Biochemist: A histidine sits among leucines, methionines and glutamines on a largely helical face of our target, subunit IIA of a PTS lactose/cellobiose transporter from Bacillaceae.

The target sequence is: MNEVEKFRLILHGGDGRSCAVEAIAAAKHGDYSLAHQKLKESTDAILMAHQTQVCLLQKETEEVMNVSFLMLLAQNNLMKTLTVKNMAAEFVELYESSELHTGIDRKIYKNV

The 64-residue minibinder starts as: SPERSRRAAVLVILSLRRAIFAIRLIRDIDDDDDDDDDEAEAIKESLRREAAPNLRMAARVASQ

Co-folded model of the target and the binder:
């Protein structure tokens, strides 16, 4: 992993937010297996970004420590990314559950 | 010293946020129903080990 990729992980959480958005899109199109795969990929990306931030903070502690605005910003962005992933998981469950309920209700209405 | 006090406050905020985030990640891993229990448990244990020192640092500064 090069320095630019490490910087992206620190500030944006890598692909965590993108994967969460892709999970919602997959669920919207009925591909719930892909939606759940994307949610897991989102969590894995968030975990990797967190571990990178922990490593960099430990390195700062071993040197003359200078806790920066960038570290606070990176931590805030990662917390927001996890929240986006958690909301995406709720949307995936909503789409999946609605399809089951709608399918059952349609059969009931047609037979009544 | 105002600068020393400001630096300590930032460290407390950062440590508390890291501990809270680690706890949220543990819950997220538990919710995934991953069948690979050994790897998931190792990751959760690492997150727990990280959270405890950060919570102790935050509590120590808050009690001052």
């Amino acid at each position: 992993m090069n320095e630019v990729e490490k910087f992206r992980l620190i500030l944006h959480g890598g692909d965590g937010r993108s994967c969460a958005v892709e999970a919602i899109a997959a669920a919207k199109h009925g591909d719930y297996s892909l939606a759940h795969q994307k949610l897991k990929e989102s969590t894995d990306a968030i975990l990797m970004a967190h571990q990178t931030q922990v490593c960099l903070l430990q390195k700062e502690t071993e040197e003359v420590m200078n806790v920066s605005f960038l570290m606070l910003l990176a931590q805030n962005n990662l917390m927001k990314t996890l929240t986006v992933k958690n909301m995406a998981a709720e949307f995936v469950e909503l789409y999946e559950s609605s399809e089951l309920h709608t399918g059952i209700d349609r059969k009931i209405y047609k037979n009544v | 010293s105002p600068e020393r006090s400001r630096r300590a406050a930032v460290l407390v905020i950062l440590s508390l946020r890291r501990a809270i985030f680690a706890i949220r990640l543990i819950r997220d891993i538990d919710d995934d129903d991953d069948d690979d229990d050994d790897e998931a448990e190792a990751i959760k244990e690492s997150l727990r080990r990280e959270a405890a020192p950060n919570l102790r640092m935050a509590a120590r500064v808050a009690s001052q």

Structural biologist: All structures and binding outcomes here are computational estimates, and none has been measured.

Biochemist: What does L25M do in the binder's first helix?

Structural biologist: The starting design has no reliable pose, so Leu25 has no known partners. The ranking is essentially unchanged, and the methionine version is just as hard to place. The start remains the running best.

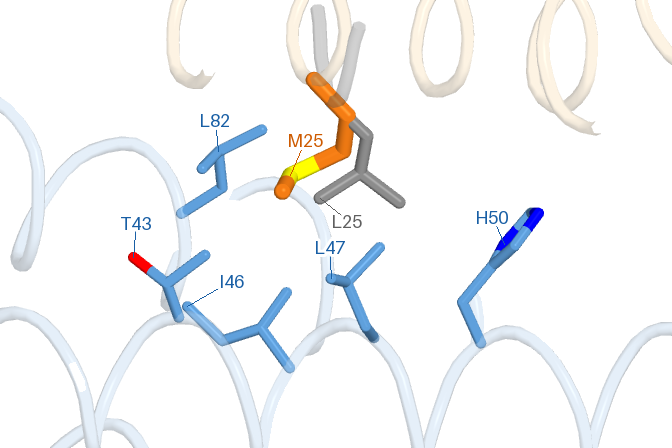
L25M near target Ile46, Leu47 and His50, with the old side chain gray, the new one orange and target residues blue. Here and below, any dashes link polar atoms that lie close in one sampled model; some don't hold up in repeat predictions, and the text doesn't count them.

Biochemist: And L14E with R24Y, in the same helix?

Structural biologist: Neither original residue has dependable contacts. This design comes out level in the prediction and is set aside. With the pose still uncertain, there is little chemistry to interpret.

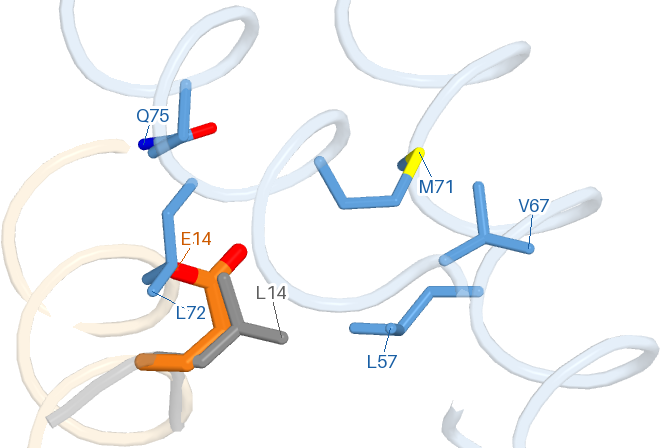
L14E near target Leu57, Met71, Leu72 and Gln75.

Biochemist: What about L14A and F21Y?

Structural biologist: The partners of Leu14 and Phe21 are likewise unknown. The design ranks worse, so we keep the start. It has no trustworthy pose, and contacts cannot explain the decline.

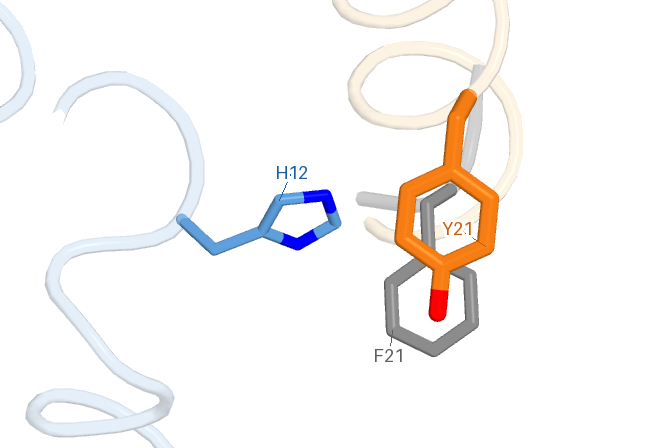
F21Y near target His12, with the old binder laid onto the new pose.

Biochemist: How does R17A fare with A22L?

Structural biologist: Arg17 and Ala22, both in the first helix, have no assignable contacts. The design is predicted to bind more tightly and becomes the running best. A pose emerges, with Ala17 grazing target Gln75 and Leu22 resting against target His50. Removing a long, charged side chain may let the helix approach, while leucine adds packing surface, but either edit could be responsible.

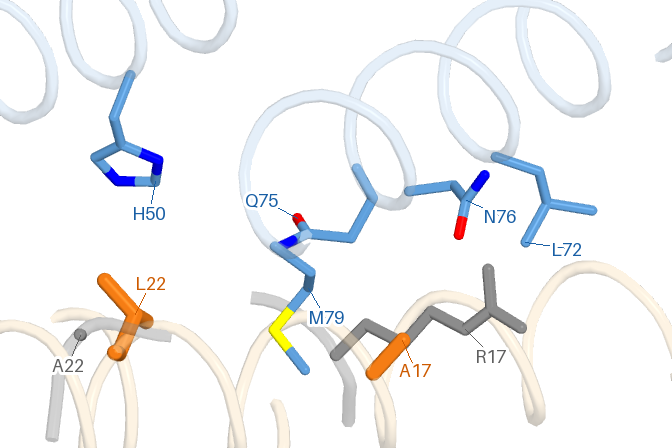
R17A and A22L with target His50, Leu72, Gln75 and Met79.

Biochemist: What happens with D28S alone?

Structural biologist: Binder Asp28 hydrogen-bonds to target Thr43, lies against Leu82 and Lys85, and forms a salt bridge with that lysine. Serine comes out ahead in the prediction and is carried forward. It hydrogen-bonds to both Thr43 and Lys85. Binder Asp32 also reaches target Lys40, while binder Arg24 leaves Leu82. A small hydroxyl seems to fit here well enough to outweigh the lost charge pair.

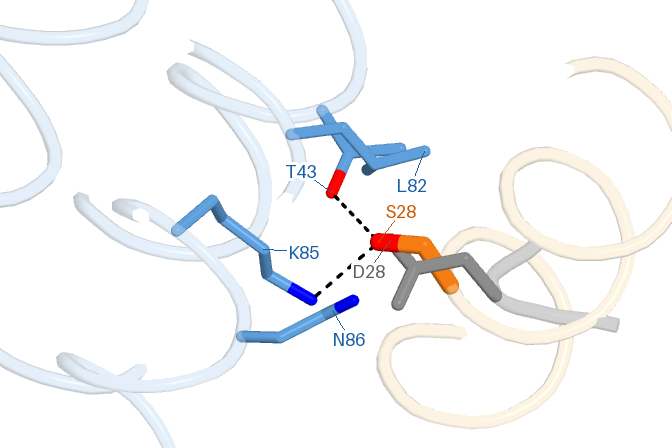
D28S with target Thr43, Leu82, Lys85 and Asn86.

Biochemist: Suppose we combine R7Q, V10M, I13Q and S28P?

Structural biologist: Binder Arg7 leans on target Met65, Val10 contacts target Leu72, Ile13 brushes the same leucine, and Ser28 bonds to Thr43 and Lys85. This design ranks far worse and is dropped. No dependable pose survives. Proline lacks serine's hydroxyl and disrupts helices, making it a suspect, though the other edits could contribute.

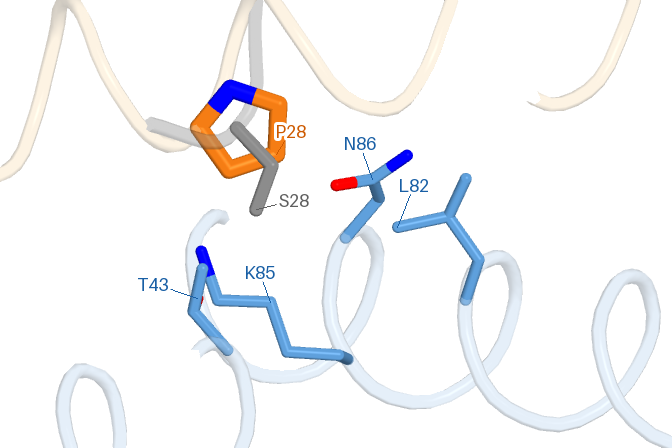
S28P near target Thr43, Leu82, Lys85 and Asn86.

Biochemist: What about L14V with L25V?

Structural biologist: Binder Leu14 sits against target Met71 and Leu72, and Leu25 against target Leu47. Predicted binding is weaker, so both leucines stay. Val25 still reaches Leu47, but Val14 only skims Leu72 and Gln75. Binder Ile20 and Arg24 lose target Met79, and Phe21 loses Gln75, although Arg24 regains Leu82. Valine is shorter and less comfortable in a helix, which may loosen the fit.

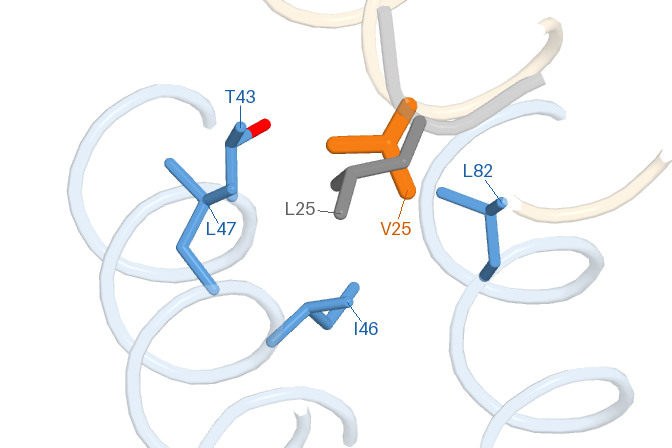
L25V with target Thr43, Ile46, Leu47 and Leu82.

Biochemist: And L14H with M57A?

Structural biologist: Leu14 has those same two partners, while Met57, in the binder's second helix, has no lasting target contact. The design ranks about the same and is not kept. His14 holds target Leu72 but not Met71, binder Phe21 loses Gln75, and Ala57 stays clear of the target. A polar ring appears tolerable at 14.

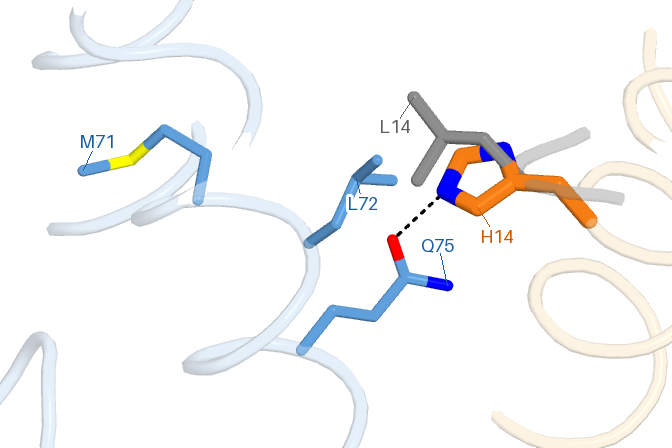
L14H with target Met71, Leu72 and Gln75.

Biochemist: How do L14F and L25Q do together?

Structural biologist: They replace the leucine on target Met71 and Leu72 and the one on target Leu47. The design falls far behind in the prediction, and the running best stands. The pose becomes unreliable. Phenylalanine could crowd its neighbours, or glutamine's polar amide could suit Leu47 poorly; this pair cannot tell us which.

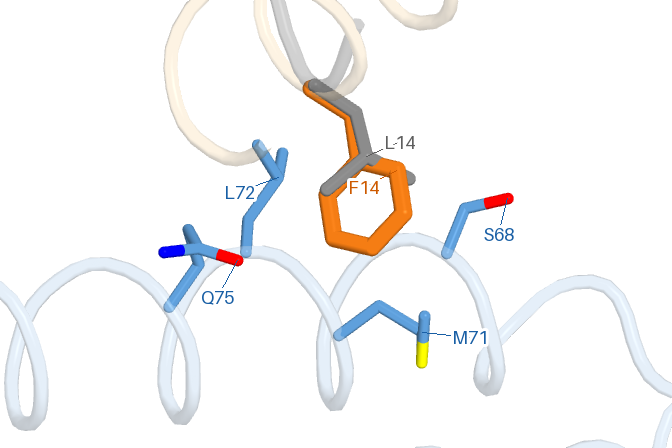
L14F near target Met71, Leu72 and Gln75, with the variant laid onto the earlier design's pose.

Biochemist: And L14F with R27K?

Structural biologist: Leu14 again starts on Met71 and Leu72, while binder Arg27 has no consistent partner. This design is predicted to bind more tightly, and both edits join the running best. Phe14 spans target Leu57, Met71, Leu72 and Gln75, while Lys27 stays unengaged. Binder Arg18 gains Gln75 and Asp33 forms a salt bridge with target Lys40, though Phe21 loses Gln75. The larger ring probably fills this hydrophobic patch better, which points to L25Q as the trouble in the previous design.

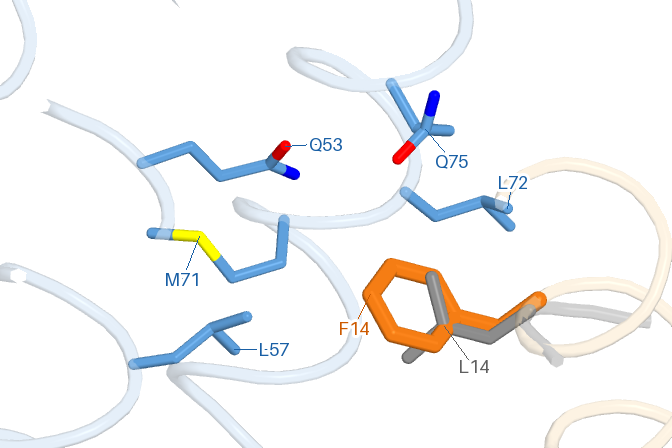
L14F with target Gln53, Leu57, Met71, Leu72 and Gln75.

Biochemist: What comes of S28P with D33A?

Structural biologist: Ser28 bonds to target Thr43 and Lys85, and Asp33, in the binder's loop, pairs with Lys40. The design ranks much worse and is discarded. Its pose is uncertain, as in the other Pro28 design. Both edits remove polar side chains that hold this end, so proline cannot take all the blame.

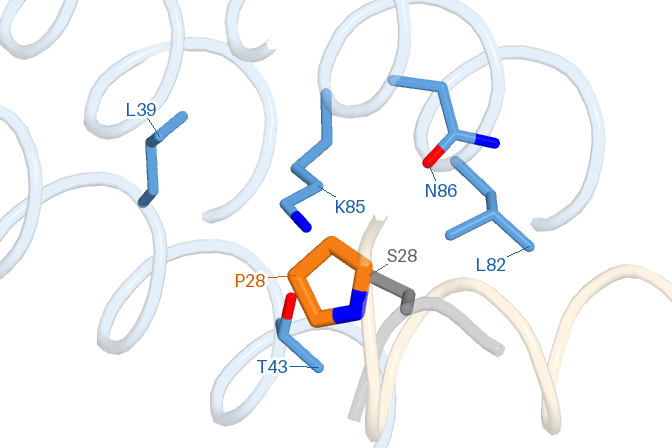
S28P near target Thr43, Leu82 and Lys85, with the variant laid onto the earlier design's pose.

Biochemist: What about R18K, D33N, L55A and M57E together?

Structural biologist: Binder Arg18 hydrogen-bonds to target Gln53 and lies along Leu57 and Gln75. Asp33 has its salt bridge, and the second helix's Leu55 and Met57 make no regular target contact. The combination comes out ahead in the prediction, and all four edits are kept. Lys18 hydrogen-bonds to target His50, Gln53 and Gln75, also packing against His50 and Gln75. Asn33 hydrogen-bonds to Lys40, while Ala55 and Glu57 remain unengaged. Lysine's compact tip may fit that polar cluster better, though its share is not isolated.

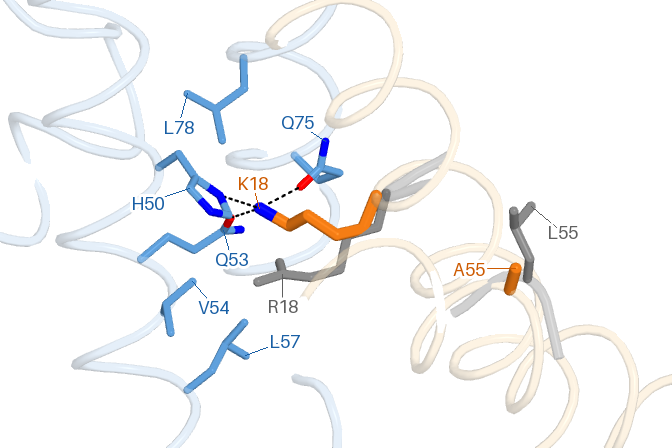
R18K and L55A, with target residues including His50, Gln53, Leu57 and Gln75.

Biochemist: What does L47I do in the second helix?

Structural biologist: The binder's Leu47 rests on the target's own Leu47. The ranking hardly moves, and leucine stays. Isoleucine makes only a glancing contact, suggesting that close packing here is not critical.

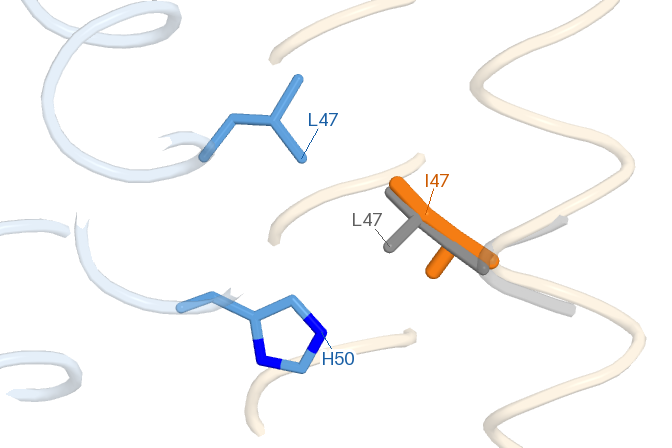
Binder L47I with target Leu47 and His50.

Biochemist: And A17Q?

Structural biologist: Binder Ala17 lightly touches target Gln75 and Met79. With glutamine, the design is predicted to bind more weakly, so alanine remains. Gln17 gains a hydrogen bond to Gln75, but binder Phe14 loses Met71, and Lys18 loses its bonds to His50 and Gln53. The extra bulk probably displaces its neighbours, consistent with the earlier gain when Arg17 gave way to alanine.

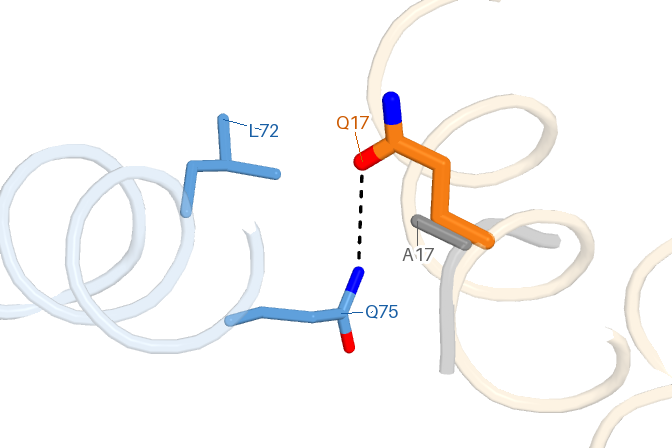
A17Q with target Leu72 and Gln75.

Biochemist: How about S5R with I13V?

Structural biologist: In the first helix, Ser5 has no persistent partner and Ile13 just grazes target Leu72. The prediction is about even, leaving the running best as it is. Neither Arg5 nor Val13 keeps a target contact, so both positions look peripheral.

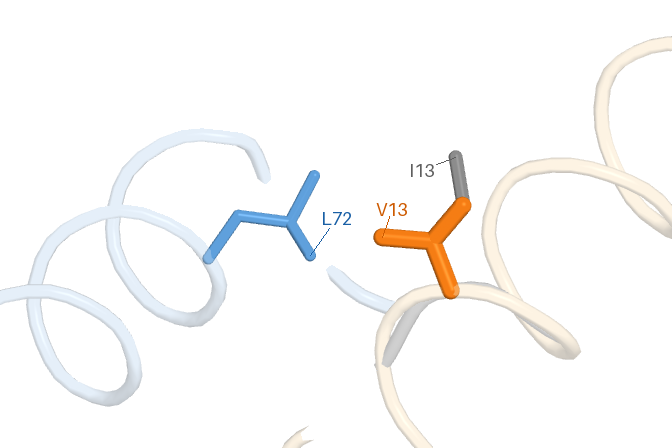
I13V near target Leu72.

Biochemist: And K18A with E50D?

Structural biologist: Lys18 bonds to target His50, Gln53 and Gln75, and Glu50, in the binder's second helix, also hydrogen-bonds to His50. The design ranks far worse and is not adopted. Ala18 scarcely reaches Gln75, and Asp50 scarcely reaches His50. Shortening both side chains likely dismantles the network around the histidine, though their costs cannot be separated.

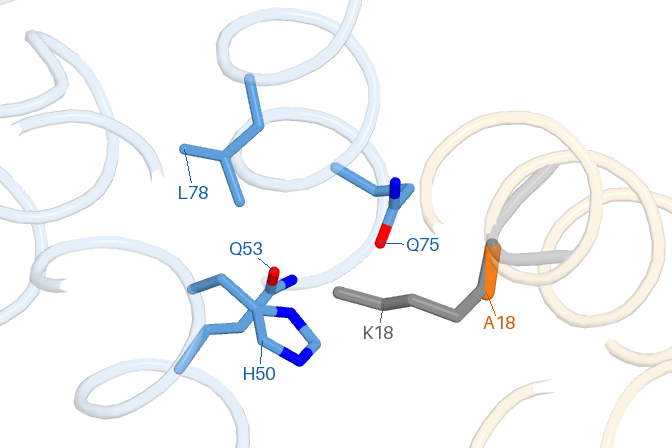
K18A with target His50, Gln53, Gln75 and Leu78.

Biochemist: Which design is best overall?

Structural biologist: The one carrying L14F, R17A, R18K, A22L, R27K, D28S, D33N, L55A and M57E. It ranks far better than the start, and its predicted interface is confident.

Its sequence is: SPERSRRAAVLVIFSLAKAIFLIRLIKSIDDDNDDDDDEAEAIKESLRREAAPNAREAARVASQ

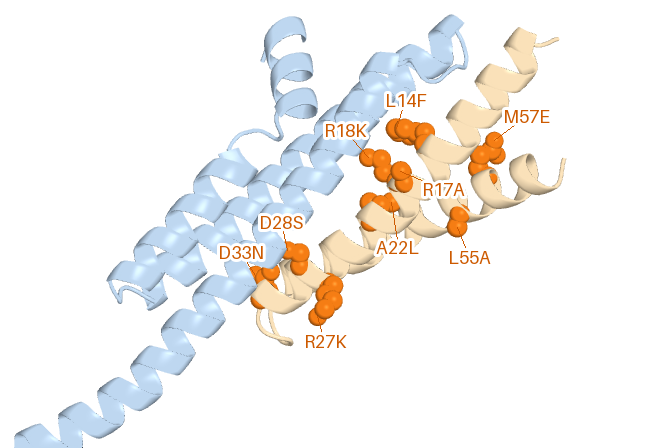
The whole final complex, with the target pale blue, the binder pale orange and side chains that differ from the start as orange spheres.

Biochemist: So what does this target want from a binder?

Structural biologist: The predictions favor a helix with hydrophobic side chains along the target's nonpolar stretches. Binder Phe14 covers the patch around target Leu57, Val67, Met71 and Leu72, with Val10 alongside. Phe21 lies against target Ile46, His50, Leu78, Met79 and Leu82, while binder Ile20 and Arg24 meet Met79. Binder Leu22 rests on His50, and Leu25, Ile43 and Leu47 gather around the target's Leu47.

They also favor polar side chains of suitable length: Lys18 for target His50, Gln53 and Gln75, and Glu50 for the same histidine. Small Ser28 bonds to target Thr43 and Lys85, supported by binder Asp32, while Asn33 bonds to Lys40.

Position 17 is best kept small, even at the cost of a hydrogen bond. On the less certain evidence of combined edits, the predictions argue against proline at 28, glutamine at 25, valines at both 14 and 25, and shortening 18 and 50 together.